# Changes to a minibinder against a Caballeronia choica RNA-binding protein

The target was an RNA-binding protein from Caballeronia choica, or possibly one domain of it.

Target sequence: MADLWMGNVEPGTTDEEIKEFLIKYGFPPFDAIEHIEGDGSRPAVLLTFAGVGPEALRHLQPRVHDMFWKNHKINVQVMKDRSE

Starting binder sequence: SPAARRRRLEERLEDLNVEAWQLIDELEGGGQHDAAARFKRLLAEASRLSLARHVRSDERIVAELRRRVAAQ

This is the structural model for those sequences.
């Protein structure tokens, strides 16, 4: 099990759009998604992948990190343990 | 329109990066680990550019990747 943080996602982006984007780059489908709204200006999602560990996500993370997607340069980070 | 042009550049960028990573995987499968590492570094550097410059840089990177994989 491992978590992926994806920040600076365009407001209104659907769960399906996020899933399809990541699958295009070789990620497995996520098993859970949590929307982190904050003050609404920089929405993020926390994605849970049940069948893989953090090392698999670290291999894939560079493929999508800092890409310009849906009007924003997205910030993608592999999490082991996230308390926020 | 400017919005339509931005959308086309974003779509182009996605296609380029998907292909780039597929070609990098092919280099690694062929044992070219040092070359693959260099291309990963080039992609990381390109991602720091503005959208249009990122697309241009990735076009050059993919072209070089294609040549190297073909020579493999």
């Amino acid at each position: 099990m491992a978590d992926l943080w994806m920040g600076n996602v365009e407001p209104g982006t659907t769960d399906e759009e996020i899933k399809e984007f990541l699958i295009k780059y070789g990620f497995p489908p996520f098993d859970a998604i949590e929307h982190i709204e904050g003050d609404g200006s920089r929405p993020a999602v926390l994605l849970t992948f049940a069948g893989v560990g953090p090392e698999a996500l670290r291999h894939l993370q560079p493929r999508v990190h800092d890409m310009f997607w849906k009007n924003h340069k997205i910030n993608v980070q592999v999490m082991k343990d996230r308390s926020e | 329109s400017p919005a339509a042009r931005r959308r086309r550049l974003e779509e182009r960028l996605e296609d380029l990066n998907v292909e780039a990573w597929q070609l990098i995987d092919e280099l690694e499968g062929g044992g070219q680990h040092d070359a693959a590492a260099r291309f990963k570094r080039l992609l990381a550097e390109a991602s720091r550019l503005s959208l249009a410059r990122h697309v241009r840089s990735d076009e050059r990177i993919v072209a070089e990747l294609r040549r190297r994989v073909a020579a493999q």

All structures here were predicted, and every shift in binding was computed from them rather than measured.

## Step 1: D to E at position 15 and H to W at position 54

In the variant with D to E at position 15 and H to W at position 54, predicted recognition of the target improved over the starting design, which could not be placed reliably on the target. W54, on the binder's third helix, lay against target M67 and F68, while E15, on the first helix, made no consistent contact. A broad indole ring suits such hydrophobic neighbours, but the two changes were not separated, so neither could take the credit. Both entered the working design.

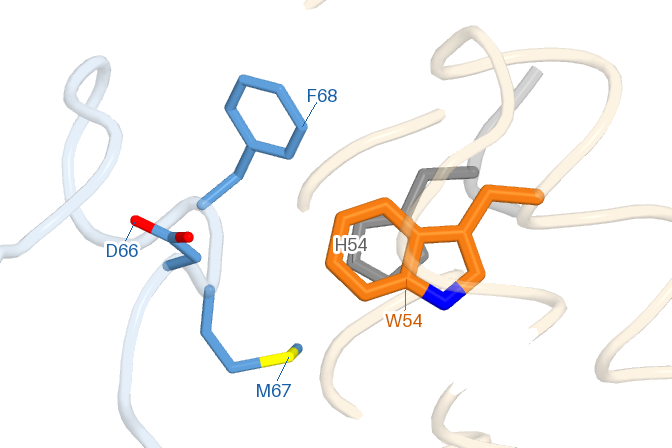
H to W at binder position 54, with the old side chain in gray, the new one in orange, and target D66, M67 and F68 in blue. Each close-up shows one of several predicted models, with close polar atoms joined by dashes; a bond that most other predictions lack is treated as absent in the text.

## Step 2: D to N at position 25

With D to N at position 25, predicted binding came out far weaker than for the working design. D25, on the binder's first helix, had formed a salt bridge with target R63, and the variant had no dependable placement. Asparagine is similar in size but neutral, which suggested that the charge mattered. D25 was kept.

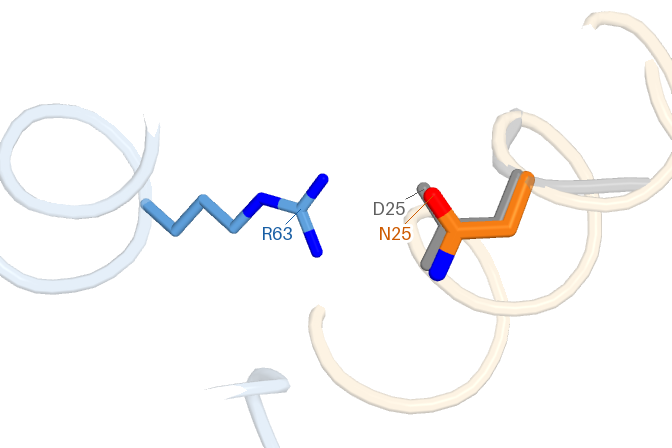
D to N at binder position 25, overlaid on the earlier pose beside target R63.

## Step 3: D to E at position 25

Carrying D to E at position 25, the binder formed a much weaker predicted interaction than the working design. The charge that had paired with target R63 survived, yet no clear binding mode emerged. Glutamate is one methylene longer, so the salt bridge probably depended on reach as well as charge. The change was dropped.

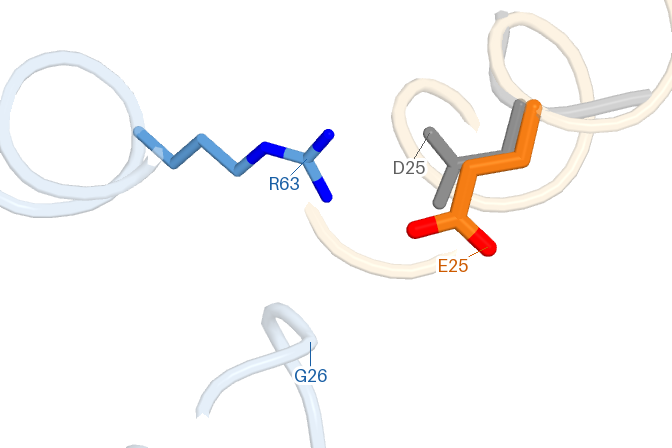
D to E at binder position 25, overlaid on the earlier pose with target G26 and R63.

## Step 4: R to Y at position 7

R to Y at position 7 was a loss for predicted binding. R7, early in the binder's first helix, had only grazed target N71, and tyrosine found no lasting partner. A flexible arginine may reach this polar loop residue more easily than a stiff ring, though so light a contact explained little. R7 stayed.

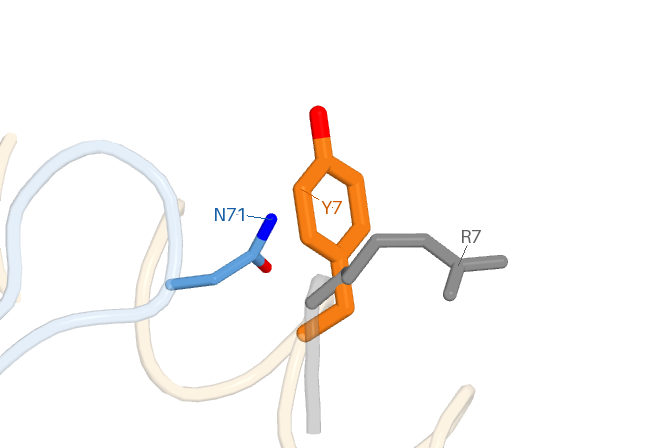
R to Y at binder position 7, shown with target N71.

## Step 5: R to Y at position 6 and L to Q at position 51

When R to Y at position 6 and L to Q at position 51 were modeled, the complex was greatly destabilized relative to the working design. Binder R6 had brushed target F68 from the first helix, and L51 had rested against it from the third. The variant's placement was uncertain. A polar glutamine may suit that phenyl ring less than leucine, but the tyrosine could also have been responsible. Neither was kept.

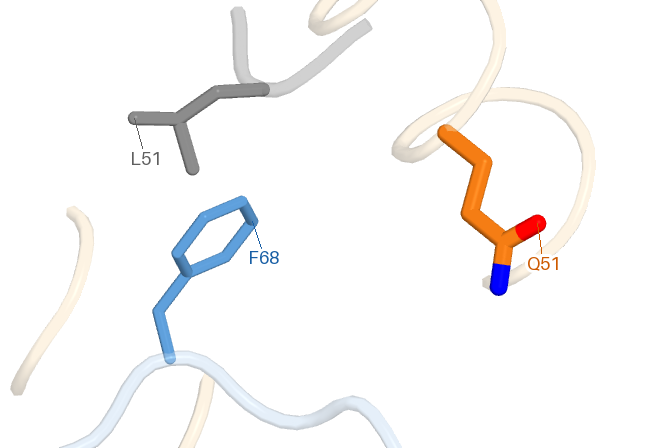
L to Q at binder position 51, overlaid on the earlier pose beside target F68.

## Step 6: W to E at position 54

In the variant with W to E at position 54, predicted recognition was far poorer than in the working design. Binder W54 had covered target M67 and F68, and with glutamate no trustworthy arrangement was found. A carboxylate is costly to strip of water and presumably could not replace a large ring on this nonpolar patch. W54 remained.

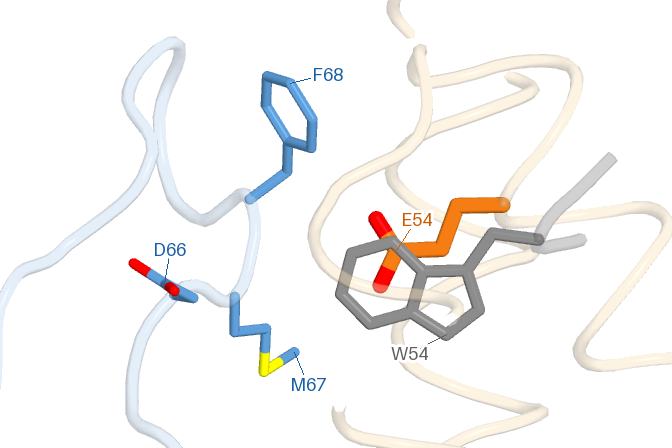
W to E at binder position 54, with target D66, M67 and F68.

## Step 7: E to S at position 14

With E to S at position 14, computed binding came out much weaker than for the working design. From the middle of the binder's first helix, E14 had lain against target F21 and Y25 and formed a salt bridge with target K24. Serine, short and uncharged, probably could do neither, and the binder's position became unclear. The change was discarded.

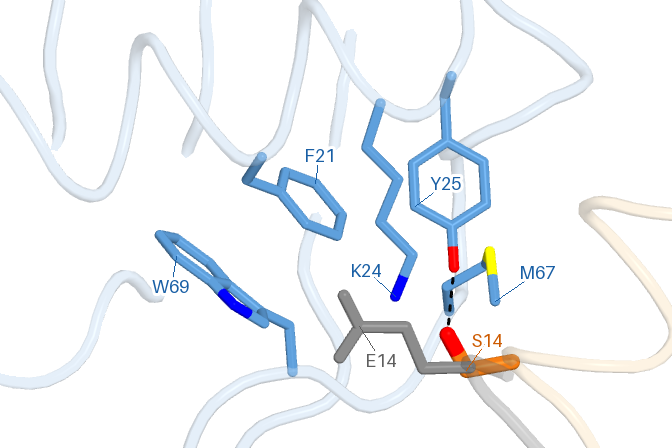
E to S at binder position 14, with target F21, K24, Y25, M67 and W69.

## Step 8: E to S at position 10

Carrying E to S at position 10, the binder formed a weaker predicted interaction than the working design. Binder E10, on the first helix, had leaned on target F68, whereas the variant could not be positioned with confidence. Glutamate's methylenes can cover part of an aromatic ring, and serine likely fell short of it. E10 was retained.

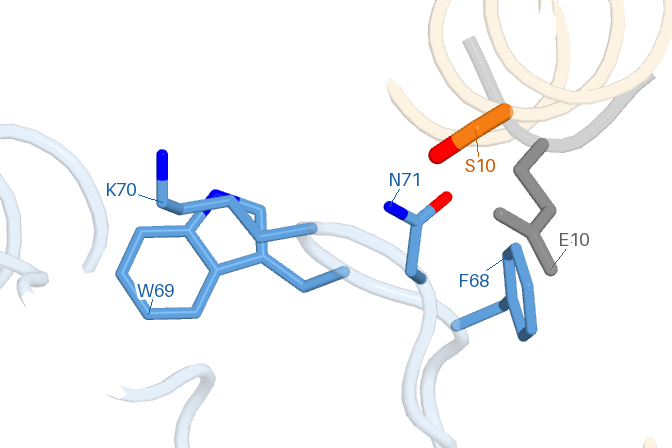
E to S at binder position 10, with target F68, W69, K70 and N71.

## Step 9: N to T at position 17

N to T at position 17 was a large loss for predicted binding. N17, on the binder's first helix, had nestled against target Y25 and M67, and the threonine variant had no reliable fit. Threonine branches near the backbone and lacks the amide, so it may have matched this spot poorly. The working design kept N17.

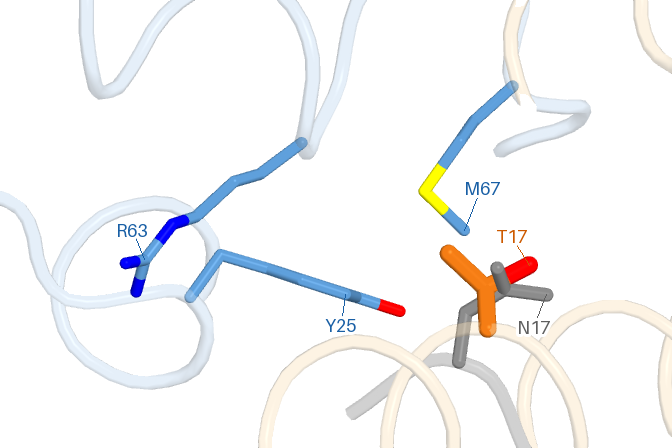
N to T at binder position 17, with target Y25, R63 and M67.

## Step 10: L to Q at position 13 and Q to H at position 22

When L to Q at position 13 and Q to H at position 22 were modeled, the complex was strongly destabilized and its geometry became uncertain. On the binder's first helix, L13 had sat against target M67, and Q22 had just reached target K24. Putting an amide beside methionine was a plausible cost, but the histidine's share was unknown. Both changes were set aside.

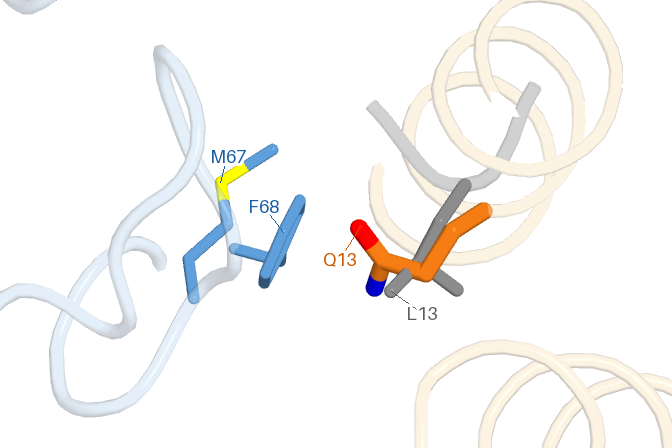
L to Q at binder position 13, with target M67 and F68.

## Step 11: E to L at position 14

In the variant with E to L at position 14, predicted recognition was much poorer than in the working design, and no convincing complex emerged. Leucine could in principle meet the rings of target F21 and Y25, but it cannot form a salt bridge with target K24. Hydrophobic bulk alone seemed insufficient, and binder E14 stayed.

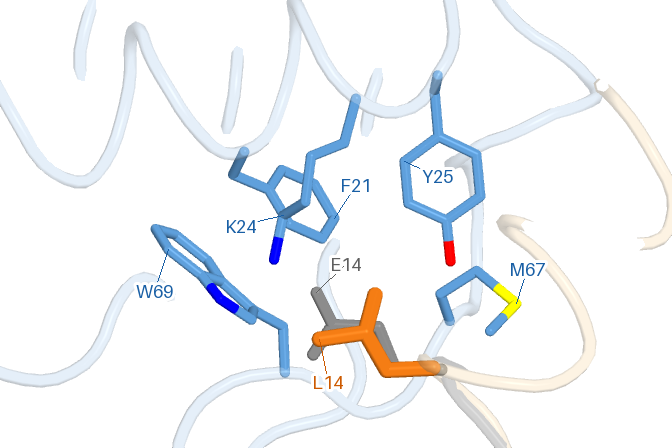
E to L at binder position 14, overlaid on the earlier pose with target F21, K24, Y25, M67 and W69.

## Step 12: D to S at position 58

With D to S at position 58, predicted binding came out stronger than for the working design. Neither residue at this third-helix position touched the target consistently. Elsewhere, binder N17 gained hydrogen bonds to target Y25 and the backbone of target R63, while binder E14 lost its packing with target F21 and Y25 but kept its salt bridge. The effect appeared indirect, and the contacts did not show how serine caused it. S58 joined the working design.

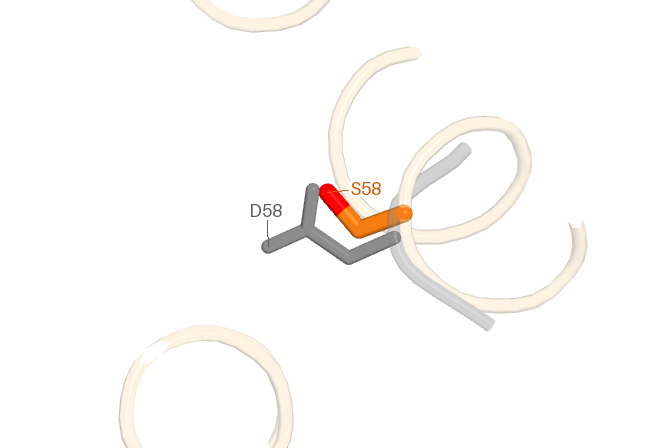
D to S at binder position 58, with no target residue near enough to draw.

## Step 13: E to D at position 14 and D to S at position 25

Carrying E to D at position 14 and D to S at position 25, the binder formed a far weaker predicted interaction than the updated working design. Binder E14 had paired with target K24, and binder D25 with target R63. The variant lacked a well-defined placement. Shortening one acid and removing the other may have disrupted both salt bridges, though their separate costs were unresolved. Neither change was adopted.

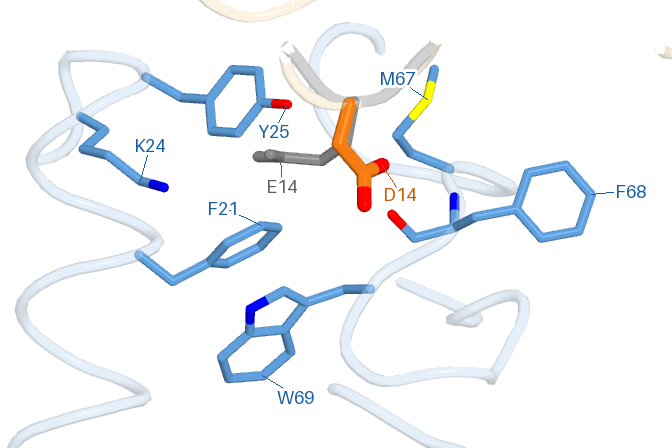
E to D at binder position 14, overlaid on the earlier pose with target residues including F21, K24 and Y25.

## Step 14: E to R at position 14

E to R at position 14 was a heavy loss for computed binding. The salt bridge from binder E14 to target K24 gave way to an uncertain arrangement. Arginine would put a positive charge beside that lysine, probably turning attraction into repulsion. The change was rejected.

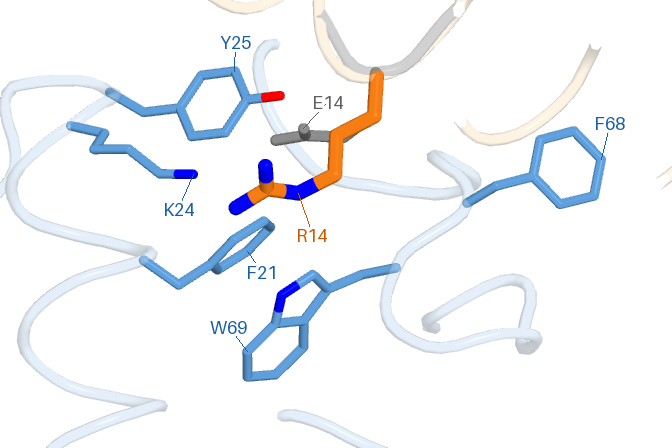
E to R at binder position 14, overlaid on the earlier pose with target F21, K24, Y25, F68 and W69.

## Step 15: E to F at position 14

When E to F at position 14 was modeled, the complex was far less stable than with the working design, and the binder had no clear resting place. Despite the target's nearby aromatic residues, a rigid, uncharged ring apparently could not make up for glutamate's pairing with target K24. Binder E14 was kept.

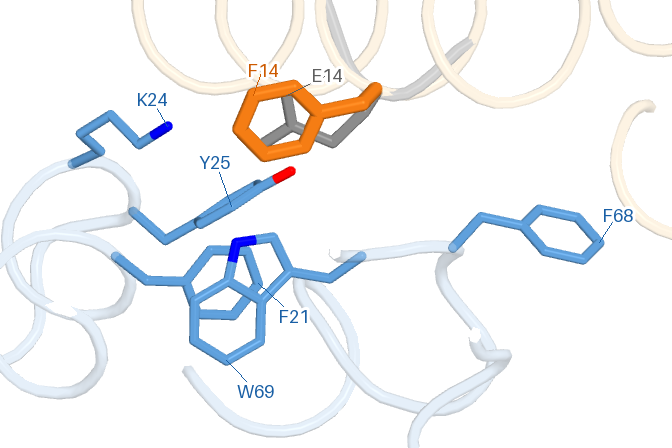
E to F at binder position 14, overlaid on the earlier pose with target F21, K24, Y25, F68 and W69.

## Step 16: V to A at position 18

In the variant with V to A at position 18, predicted recognition was greatly improved over the working design. V18, on the binder's first helix, had contacted target Y25. Alanine lay against both target K24 and Y25, and its backbone formed a hydrogen bond to that tyrosine. Binder E14 regained its packing with target F21 and Y25 and added a hydrogen bond from its own backbone to Y25. The smaller side chain probably let the helix settle closer, and alanine's preference for helices may have helped. A18 was carried forward.

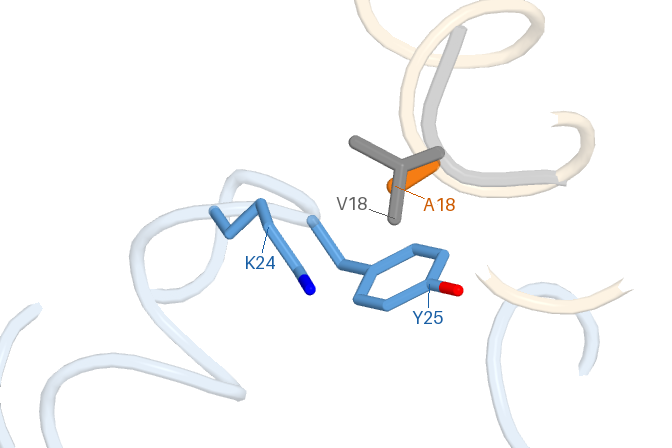
V to A at binder position 18, with target K24 and Y25.

## Step 17: E to R at position 10 and W to L at position 54

With E to R at position 10 and W to L at position 54, predicted binding came out far weaker than for the new working design. Both original residues had lain against target F68, and binder W54 also against target M67. The variant could not be placed dependably. Leucine offers less surface than tryptophan and arginine reverses a charge, so either may have contributed. Both were dropped.

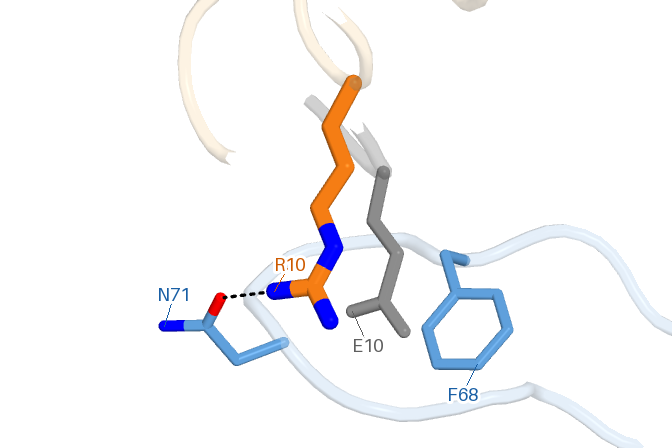
E to R at binder position 10, with target F68 and N71.

## Step 18: E to F at position 14, alongside A18

Carrying E to F at position 14, the binder formed a much weaker predicted interaction than the working design. Binder E14 by then touched target F21, Y25 and M67, hydrogen bonded to Y25 and paired with K24. Phenylalanine again left the binding mode unresolved, suggesting that alanine one turn away had not relaxed the need for glutamate. E14 remained.

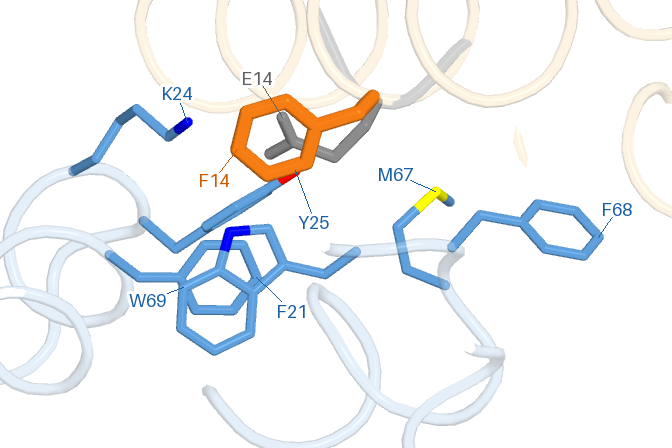
E to F at binder position 14, overlaid on the earlier pose with target residues including F21, K24, Y25 and M67.

## Step 19: D to P at position 25

D to P at position 25 was a large loss for predicted binding. It removed the acid that had paired with target R63, and no reliable complex was obtained. Proline also lacks a backbone amide hydrogen and may have distorted the binder's first helix. The change was not kept.

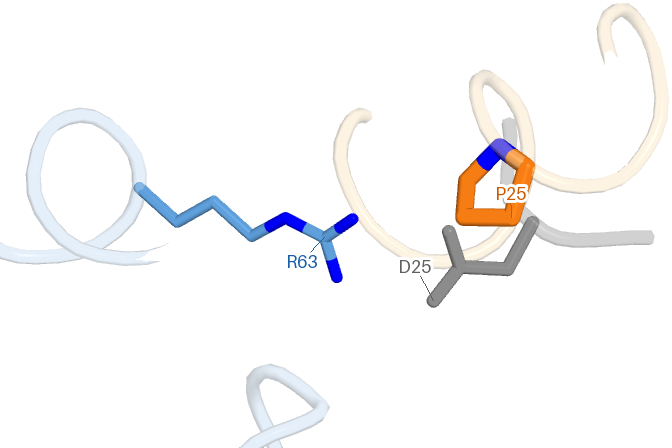
D to P at binder position 25, with target R63.

## The best design

The best design came from step 16 and was predicted to bind far better than the start. It carried D to E at position 15, V to A at position 18, H to W at position 54 and D to S at position 58, and its interface was modeled with confidence.

Final binder sequence: SPAARRRRLEERLEELNAEAWQLIDELEGGGQHDAAARFKRLLAEASRLSLARWVRSSERIVAELRRRVAAQ

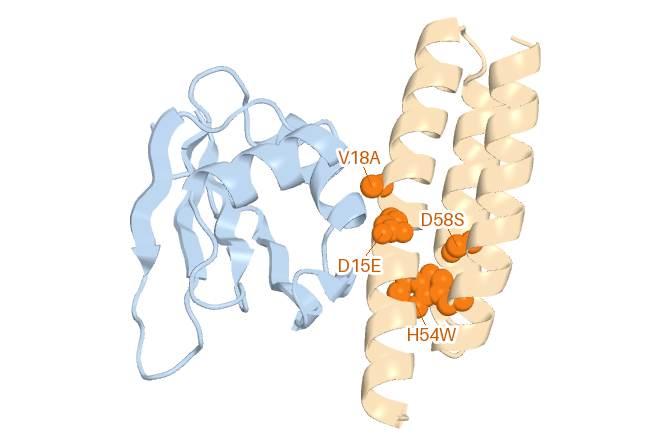
The whole final complex, with the target in pale blue, the binder in pale orange and the side chains that differ from the start as orange spheres.

## What the target wanted from a binder

The predictions favored a first helix laid across target Y25, M67 and F68, held by two acids. Binder position 14 called for glutamate, which paired with target K24 while lying against target F21, Y25 and M67. Position 25 called for aspartate opposite target R63. Between them, a small alanine at 18 and a hydrogen-bonding asparagine at 17 were preferred beside target Y25.

Around target M67 and F68, the predictions favored nonpolar cover from tryptophan at binder position 54 and the glutamate stem at 10, and probably leucine at 13. Arginine at 7 was preferred to tyrosine near target N71. Binder W21 rested against target Y25 and R63, and binder Q22 hydrogen bonded to the backbone of target K24, but neither was changed on its own. Serine at binder position 58 helped without steady contact.

The changes to avoid, by these predictions, were removing or reversing the charge at binder position 14, neutralizing or lengthening the acid at 25, placing beta-branched residues at 17 or 18, shortening the side chain at 10, and trading the ring at 54 for an acid.